User: The target is Clp protease.
Target sequence: MLHTIHFLCPVNTATVGQLQNHCLTALSQGATELNIHISSQGGETAAGFTAYNFLKSLPVTVRTHNISNVESIANIVFLAGSERFANPLSRFLLHPLLWGFASPAADHARLREYGKCLDNDLDRFVETFNIDIGTHIRWASLIADSTILDANKALEHGIINSIKTARLASNQANWWVV
Starting binder: RLRVIMDGKSMTERQREIYRRLLRIVEDWQRDYGDDSDEMSLYTLRQIVNIIDRNSDDDDFEVYIEYD

Modelled complex:
């Protein structure tokens, strides 16, 4: 029984919480396969890795499908799919990691900490690509260069298994994260 | 907007030079990325931290970054 979850939103605690709830509700209703249709500009690294690890932990087949744009940390969420697809005109964007500043002011110790955190986040980002795809691409270089990959390049690099137009069945269950 | 703050009573010429360099880096980032953003790239942050680290033996000043 296939359930589809539509993830058209930033990656953060709230949206990942909704994703988790929808996945678990679908499983409680007898889902044996989950499609995650993703279009997202990314967001928070911690939320992205939480979603990745959560999806990997599920006892059912999880497929991820780029519907339009998978950007930044959303690529990590996308990589959780054991099968990965993209619509023909979709894109993947890899760009340098960002740190969001909040109150209070960040002193020298905090600035060094933030640098260390982003360096570690970059290492984890790259290692996820290495583990789930392979080391044949220098992923850190693509990230540093703000690289846009169309569906053909994503296939060539191993980010997706095939290019497919997503299709919805008239009798499938659908869940929305917004 | 991100702001560079240098904590101290009066700045030496060296400290003013460091302050101007940090201001320029943050202002260039904001011009390119967005004045209202609370975000900074890893590479810009490395640049800032490297400047602060190279001058950390100067105990007479501290540097802060804040979003307001």
């Amino acid at each position: 029984m296939l359930h589809t979850i539509h993830f058209l939103c930033p990656v953060n605690t709230a949206t990942v919480g909704q994703l988790q709830n929808h996945c678990l509700t679908a499983l409680s209703q007898g889902a044996t396969e989950l499609n995650i249709h993703i279009s997202s500009q990314g967001g928070e690294t911690a939320a992205g890795f939480t979603a990745y690890n959560f999806l990997k932990s599920l006892p059912v087949t999880v497929r991820t499908h780029n519907i339009s744009n998978v950007e930044s940390i959303a690529n990590i969420v996308f990589l959780a799919g054991s099968e990965r697809f993209a619509n023909p005109l979709s894109r993947f964007l890899l760009h340098p990691l960002l740190w969001g500043f909040a109150s209070p002011a960040a002193d020298h110790a905090r600035l060094r900490e933030y640098g260390k955190c982003l360096d570690n986040d970059l290492d984890r980002f790259v290692e996820t690509f290495n583990i789930d795809i392979g080391t044949h691409i220098r992923w850190a270089s693509l990230i540093a260069d703000s690289t846009i990959l169309d569906a053909n390049k994503a296939l060539e690099h191993g980010i997706i298994n095939s290019i497919k137009t997503a299709r919805l069945a008239s009798n499938q269950a659908n869940w929305w994260v917004v | 907007r991100l702001r560079v703050i240098m904590d101290g009573k009066s700045m030496t010429e060296r400290q003013r030079e460091i302050y101007r360099r940090l201001l320029r880096i943050v202002e260039d980032w904001q011009r390119d990325y967005g004045d209202d953003s609370d975000e900074m790239s890893l590479y810009t942050l490395r640049q800032i931290v490297n400047i602060i680290d190279r001058n950390s033996d100067d105990d007479d000043f501290e540097v802060y970054i804040e979003y307001d």

Advisor: All the structures and changes in binding discussed here come from computation, not measurement.

User: What's the verdict on Tyr33→Leu, Met40→Ile, Tyr43→Asp and Ile52→Leu together in the binder?

Advisor: Neutral: predicted binding is about the same, so the starting design remains the parent. Binder position 33 loses contact with target Leu98, and position 43 with target Pro96 and Ala144. Ile40 keeps methionine's contacts with target Trp99 and Phe101, and Leu52 still rests against target His108. Elsewhere, binder Tyr67 gains a backbone hydrogen bond to target Pro104, while binder Leu42 loses one to target Leu97. The two tyrosines may be dispensable, though gains could be masking losses.

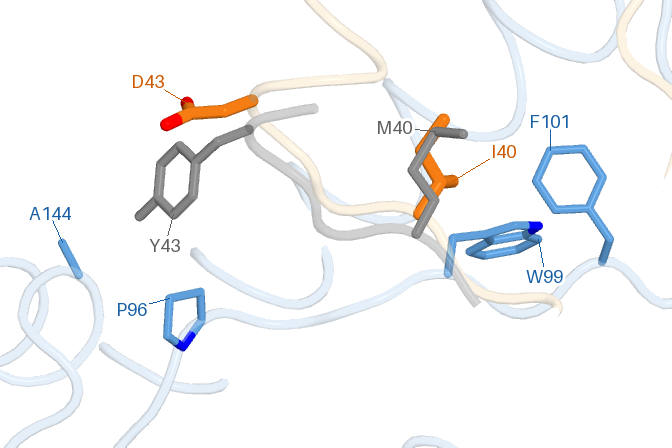
Met40→Ile and Tyr43→Asp near target Pro96, Trp99, Phe101 and Ala144, with old side chains gray, new ones orange and target residues blue. The close-ups each come from a single predicted structure, whose polar contacts are dashed; the discussion ignores those that don't recur across predictions.

User: How would you characterise the impact of Leu42→Ala, Tyr43→Phe, Ile52→Leu and Asp53→Lys on the bound state?

Advisor: It is predicted to be greatly destabilised, with no reliable placement on the target. In the parent's second helix, Leu42 lies against target Leu118 and Leu122, while Asp53 hydrogen-bonds to target His108 and forms a salt bridge with target Arg112. Alanine would give up packing, and lysine would put a positive charge beside that arginine. Either could contribute.

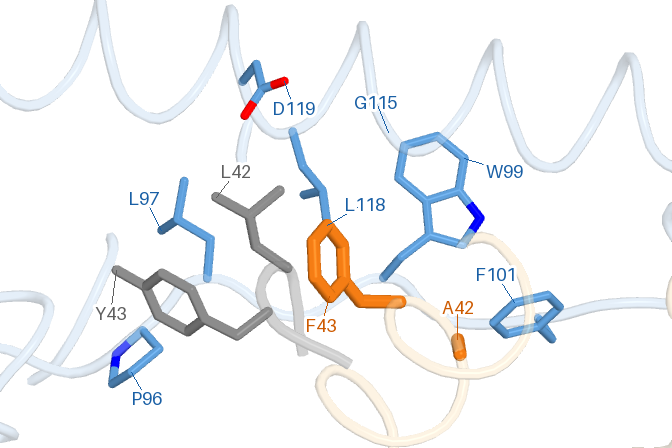
Leu42→Ala and Tyr43→Phe laid onto the parent's pose, near target Pro96, Leu97, Leu118 and Asp119.

User: Tag the Ser56→Asn variant with one of: better, worse, tie.

Advisor: A predicted tie, so the parent stays. Ser56, in a binder loop, only grazes target His108, and asparagine makes no lasting contact. This peripheral position seems to contribute little.

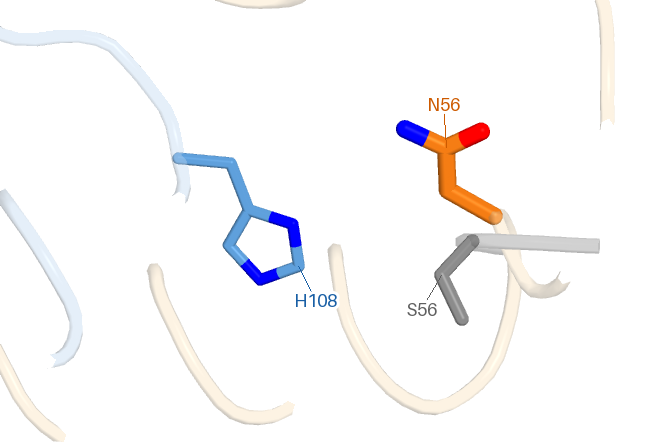
Ser56→Asn near target His108.

User: Could you tell me how binding shifts, if at all, with Leu42→Met and Val49→Tyr?

Advisor: Predicted binding shifts sharply downward, and no dependable complex emerges. Binder Val49 sits against Leu111 and Arg112 on the target's helix, where a bulky tyrosine may not fit. Methionine also changes the shape presented to target Leu118 and Leu122, so the two effects can't be separated.

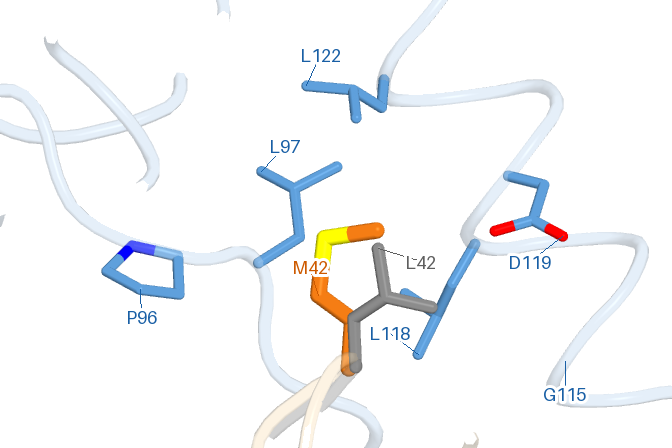
Leu42→Met among target Leu97, Leu118, Asp119 and Leu122.

User: How would Tyr67→His change the interaction with the target?

Advisor: It likely wouldn't change the predicted strength, and the mutation isn't kept. Tyr67, in the binder's last strand, leans on target Phe101. Histidine preserves that contact, touches target Ala102 and hydrogen-bonds to the target backbone from Phe101 through Pro104. The extra bonds bring no evident gain, perhaps because they replace bonds to water.

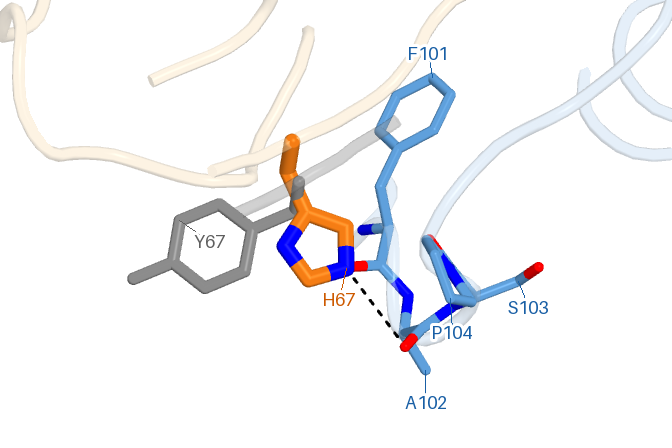
Tyr67→His beside target Phe101, Ala102, Ser103 and Pro104.

User: Assess whether the Glu66→Lys variant is likely to gain or lose affinity.

Advisor: It is predicted to gain affinity, and it becomes the parent. Both side chains at this binder strand position touch target Ala105, so the contacts don't explain the gain. Reversing the charge may improve longer-range electrostatics.

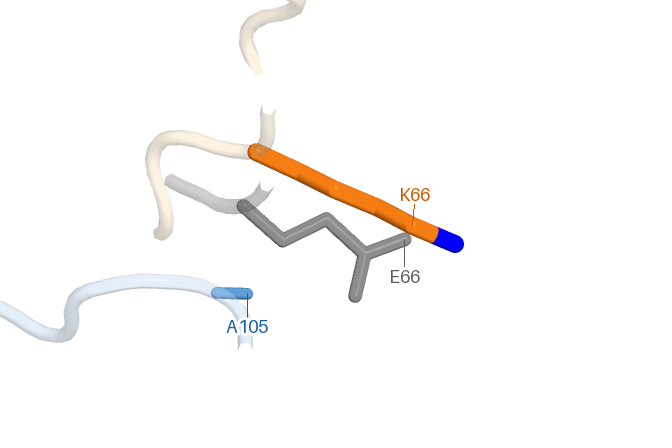
Glu66→Lys beside target Ala105.

User: What's the verdict on Asp38→His with Val63→Arg?

Advisor: Very unfavourable: predicted binding is far weaker, with no trustworthy pose. In the parent, loop residue Asp38 makes a backbone hydrogen bond with target Phe101, and Val63 brushes target Ala106, Asp107 and His108. The larger side chains might disturb the backbone's approach to the target, or the binder's own fold.

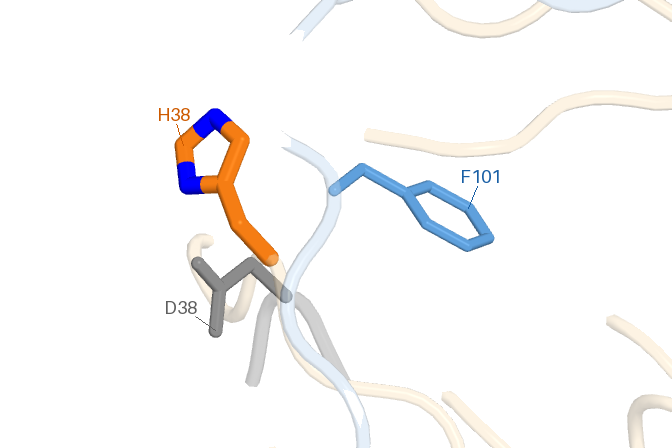
Asp38→His beside target Phe101.

User: How would you characterise the impact of Asp38→Asn, Met40→Ile, Leu42→Gln and Ile65→Val on the bound state?

Advisor: It is predicted to be stabilised, and all four mutations pass into the new parent. Binder Asn38 keeps the backbone bond to target Phe101, adds a further hydrogen bond to that backbone and touches target Gly100. Binder Gln42 retains leucine's packing with target Leu118 and Leu122, while adding hydrogen bonds to target Asp119 and the backbone of Leu118. Ile40 and Val65 preserve their predecessors' contacts. The amides plausibly suit these partly polar sites, but no mutation can take sole credit.

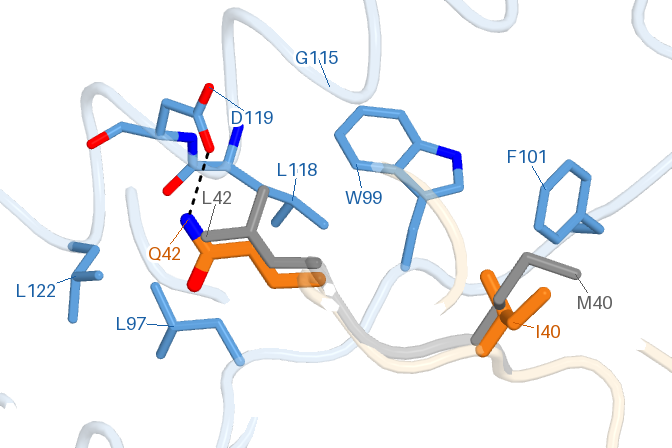
Leu42→Gln and Met40→Ile near target Trp99, Phe101, Leu118, Asp119 and Leu122.

User: Tag the variant with Glu39→Gln and Ile52→Leu: better, worse or tie.

Advisor: Better, by prediction, so this is now the parent. Glu39, in the binder's second strand, touches target Leu98 and Trp99, whereas glutamine touches only Leu98. Binder Leu52 meets target His108 as isoleucine does. No added contact accounts for the gain, though removing a charge beside a hydrophobic patch may help.

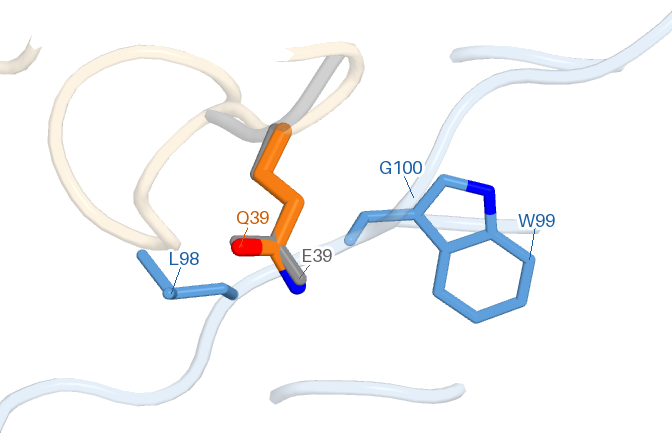
Glu39→Gln near target Leu98, Trp99 and Gly100.

User: How does binding shift, if at all, with Trp29→Asn, Gln39→Lys, Leu45→Gly and Tyr64→Leu?

Advisor: It is expected to fall steeply, and the binder finds no convincing position. The parent's Trp29 and Gln39 cover target Leu98, its Tyr64 lies along target Ala105 to Asp107, and its Leu45 nestles against target Leu111, Tyr114 and Gly115. Glycine would empty that central site and could loosen the binder's helix, while asparagine would remove a large hydrophobic surface. Both are plausible causes.

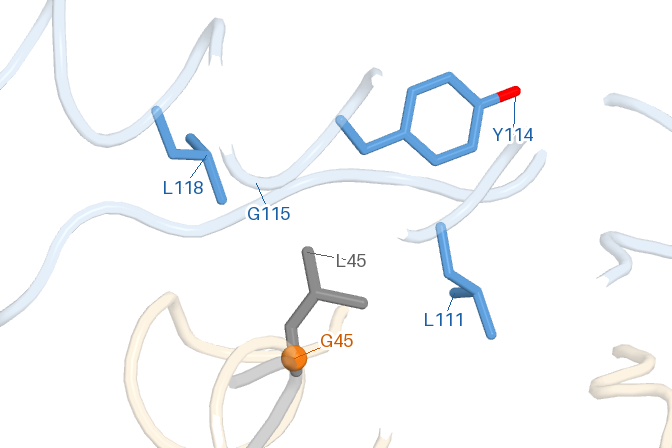
Leu45→Gly near target Leu111, Tyr114, Gly115 and Leu118.

User: How would Leu2→Ile, Asn38→Tyr, Gln39→Asp and Ile40→Ala change the interaction?

Advisor: They are predicted to weaken it severely, leaving the pose unresolved. The parent's residues 38 to 40 run along target Leu98 to Phe101, and its Leu2 and Ile40 both press against Phe101. Alanine would thin that packing, tyrosine would replace the asparagine amide, and aspartate would return a negative charge beside Leu98. The damage may be cumulative.

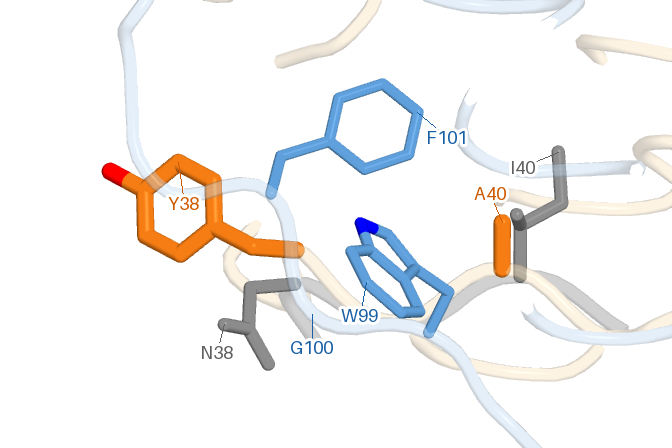
Ile40→Ala and Asn38→Tyr beside target Trp99, Gly100 and Phe101.

User: Is the Gly8→Ala variant likely to gain or lose affinity?

Advisor: Likely neither: predicted affinity holds, and the parent is unchanged. This binder loop position makes no persistent target contact with either residue.

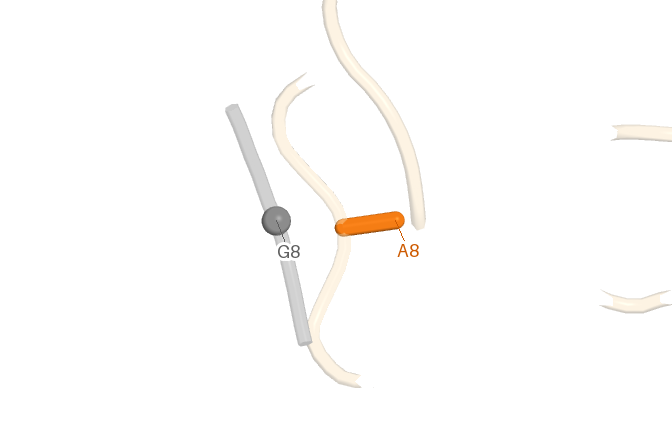
Gly8→Ala, with no target residue near enough to show.

User: What's the verdict on Gln42→Glu, Tyr43→Phe, Ile48→Val and Tyr64→Met?

Advisor: Unfavourable, with weaker predicted binding. Binder Glu42 still touches target Leu118, but loses the Leu122 contact and the hydrogen bonds to Leu97 and Asp119. It also sets a negative charge next to that aspartate. The other mutated positions keep their contact patterns: 43 stays clear, 48 skims target Leu111, and 64 follows target Ala105 to Asp107. Repulsion at position 42 is the likeliest explanation, though it isn't isolated.

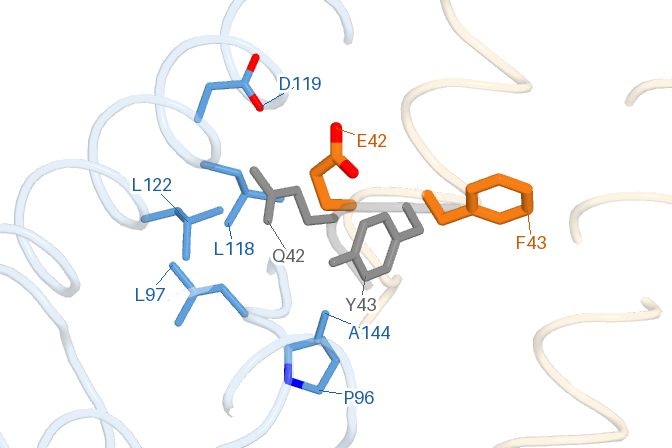
Gln42→Glu and Tyr43→Phe near target Pro96, Leu97, Leu118, Asp119 and Leu122.

User: What impact do Val26→Ile and Asp59→Ala have on the bound state?

Advisor: The modelled bound state is essentially unaltered, so neither is carried forward. Position 26 is in the binder's first helix and 59 is in a loop. Neither engages the target steadily, before or after.

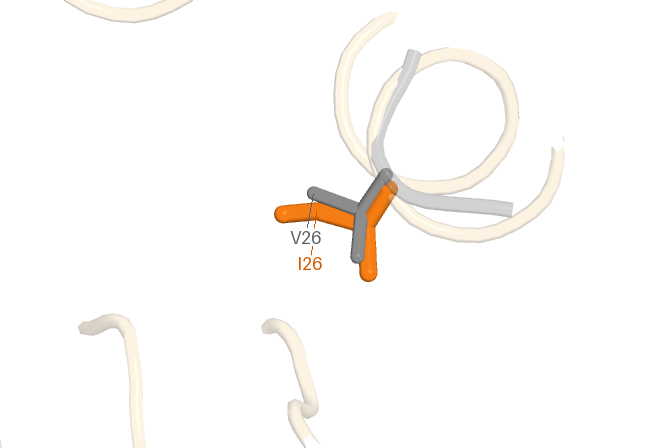
Val26→Ile, with no target residue close enough to draw.

User: Better, worse or tie for Tyr43→Gln, Arg46→Tyr, Leu52→Ile and Val65→Ala?

Advisor: Far worse in the prediction, with no credible binding arrangement. Tyrosine can't reproduce the salt bridge between binder Arg46 and target Asp119. Alanine would reduce binder Val65's packing against target Phe101 and Leu111. These seem likelier causes than the other mutations, since Tyr43 has no steady contact in the parent and Ile52 appears in earlier parents.

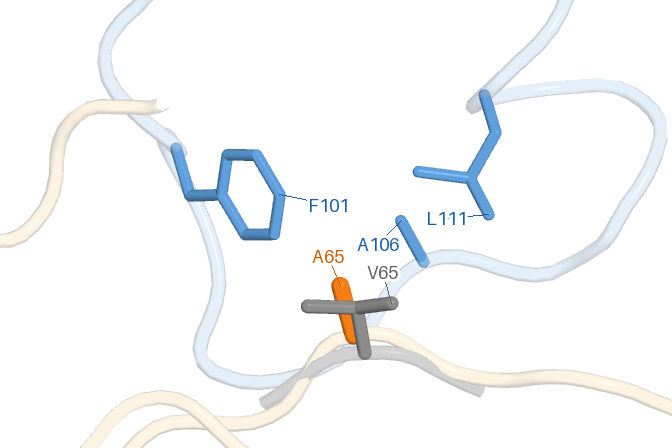
Val65→Ala near target Phe101, Ala106 and Leu111.

User: Which design comes out best overall?

Advisor: The current parent, which carries Asp38→Asn, Glu39→Gln, Met40→Ile, Leu42→Gln, Ile52→Leu, Ile65→Val and Glu66→Lys. It is predicted to bind far better than the starting design, with a confidently modelled interface.
Final sequence: RLRVIMDGKSMTERQREIYRRLLRIVEDWQRDYGDDSNQISQYTLRQIVNILDRNSDDDDFEVYVKYD

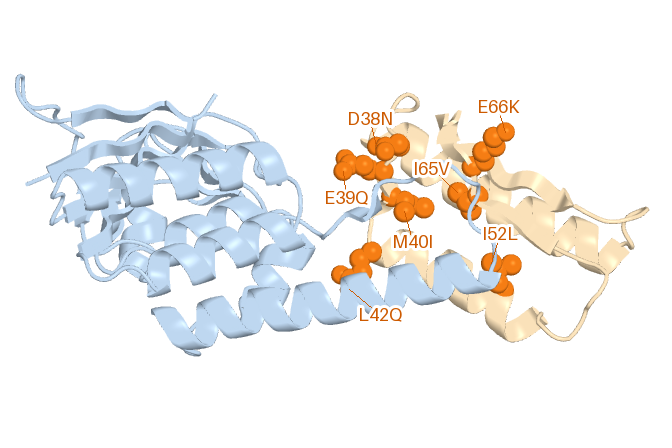
The final complex, with the target pale blue, the binder pale orange and side chains that differ from the start as orange spheres.

User: What does this target want from a binder?

Advisor: The predictions favour backbone pairing supported by hydrophobic packing. Binder residues 38, 40, 42 and 65 make backbone hydrogen bonds with target Phe101, Trp99, Leu97 and Ala106, respectively. Medium-sized hydrophobic side chains at binder positions 2, 40 and 65, plus a ring at 67, surround target Phe101, while binder Trp29 covers target Leu98.

Along the target's helix, they favour leucine at binder position 45, compact valine at 49 and leucine or isoleucine at 52. Charges should be complementary, with binder Arg46 facing target Asp119 and binder Asp53 facing target Arg112. Neutral amides appear to suit binder positions 38, 39 and 42, and lysine at 66 is the only mutation predicted to help on its own.

The predictions argue against an acid at binder position 42, loss of either salt bridge, shrinking 40, 45 or 65 to alanine or glycine, and bulky replacements at 38, 49 or 63. Those warnings all come from variants with several mutations, so each is an inference.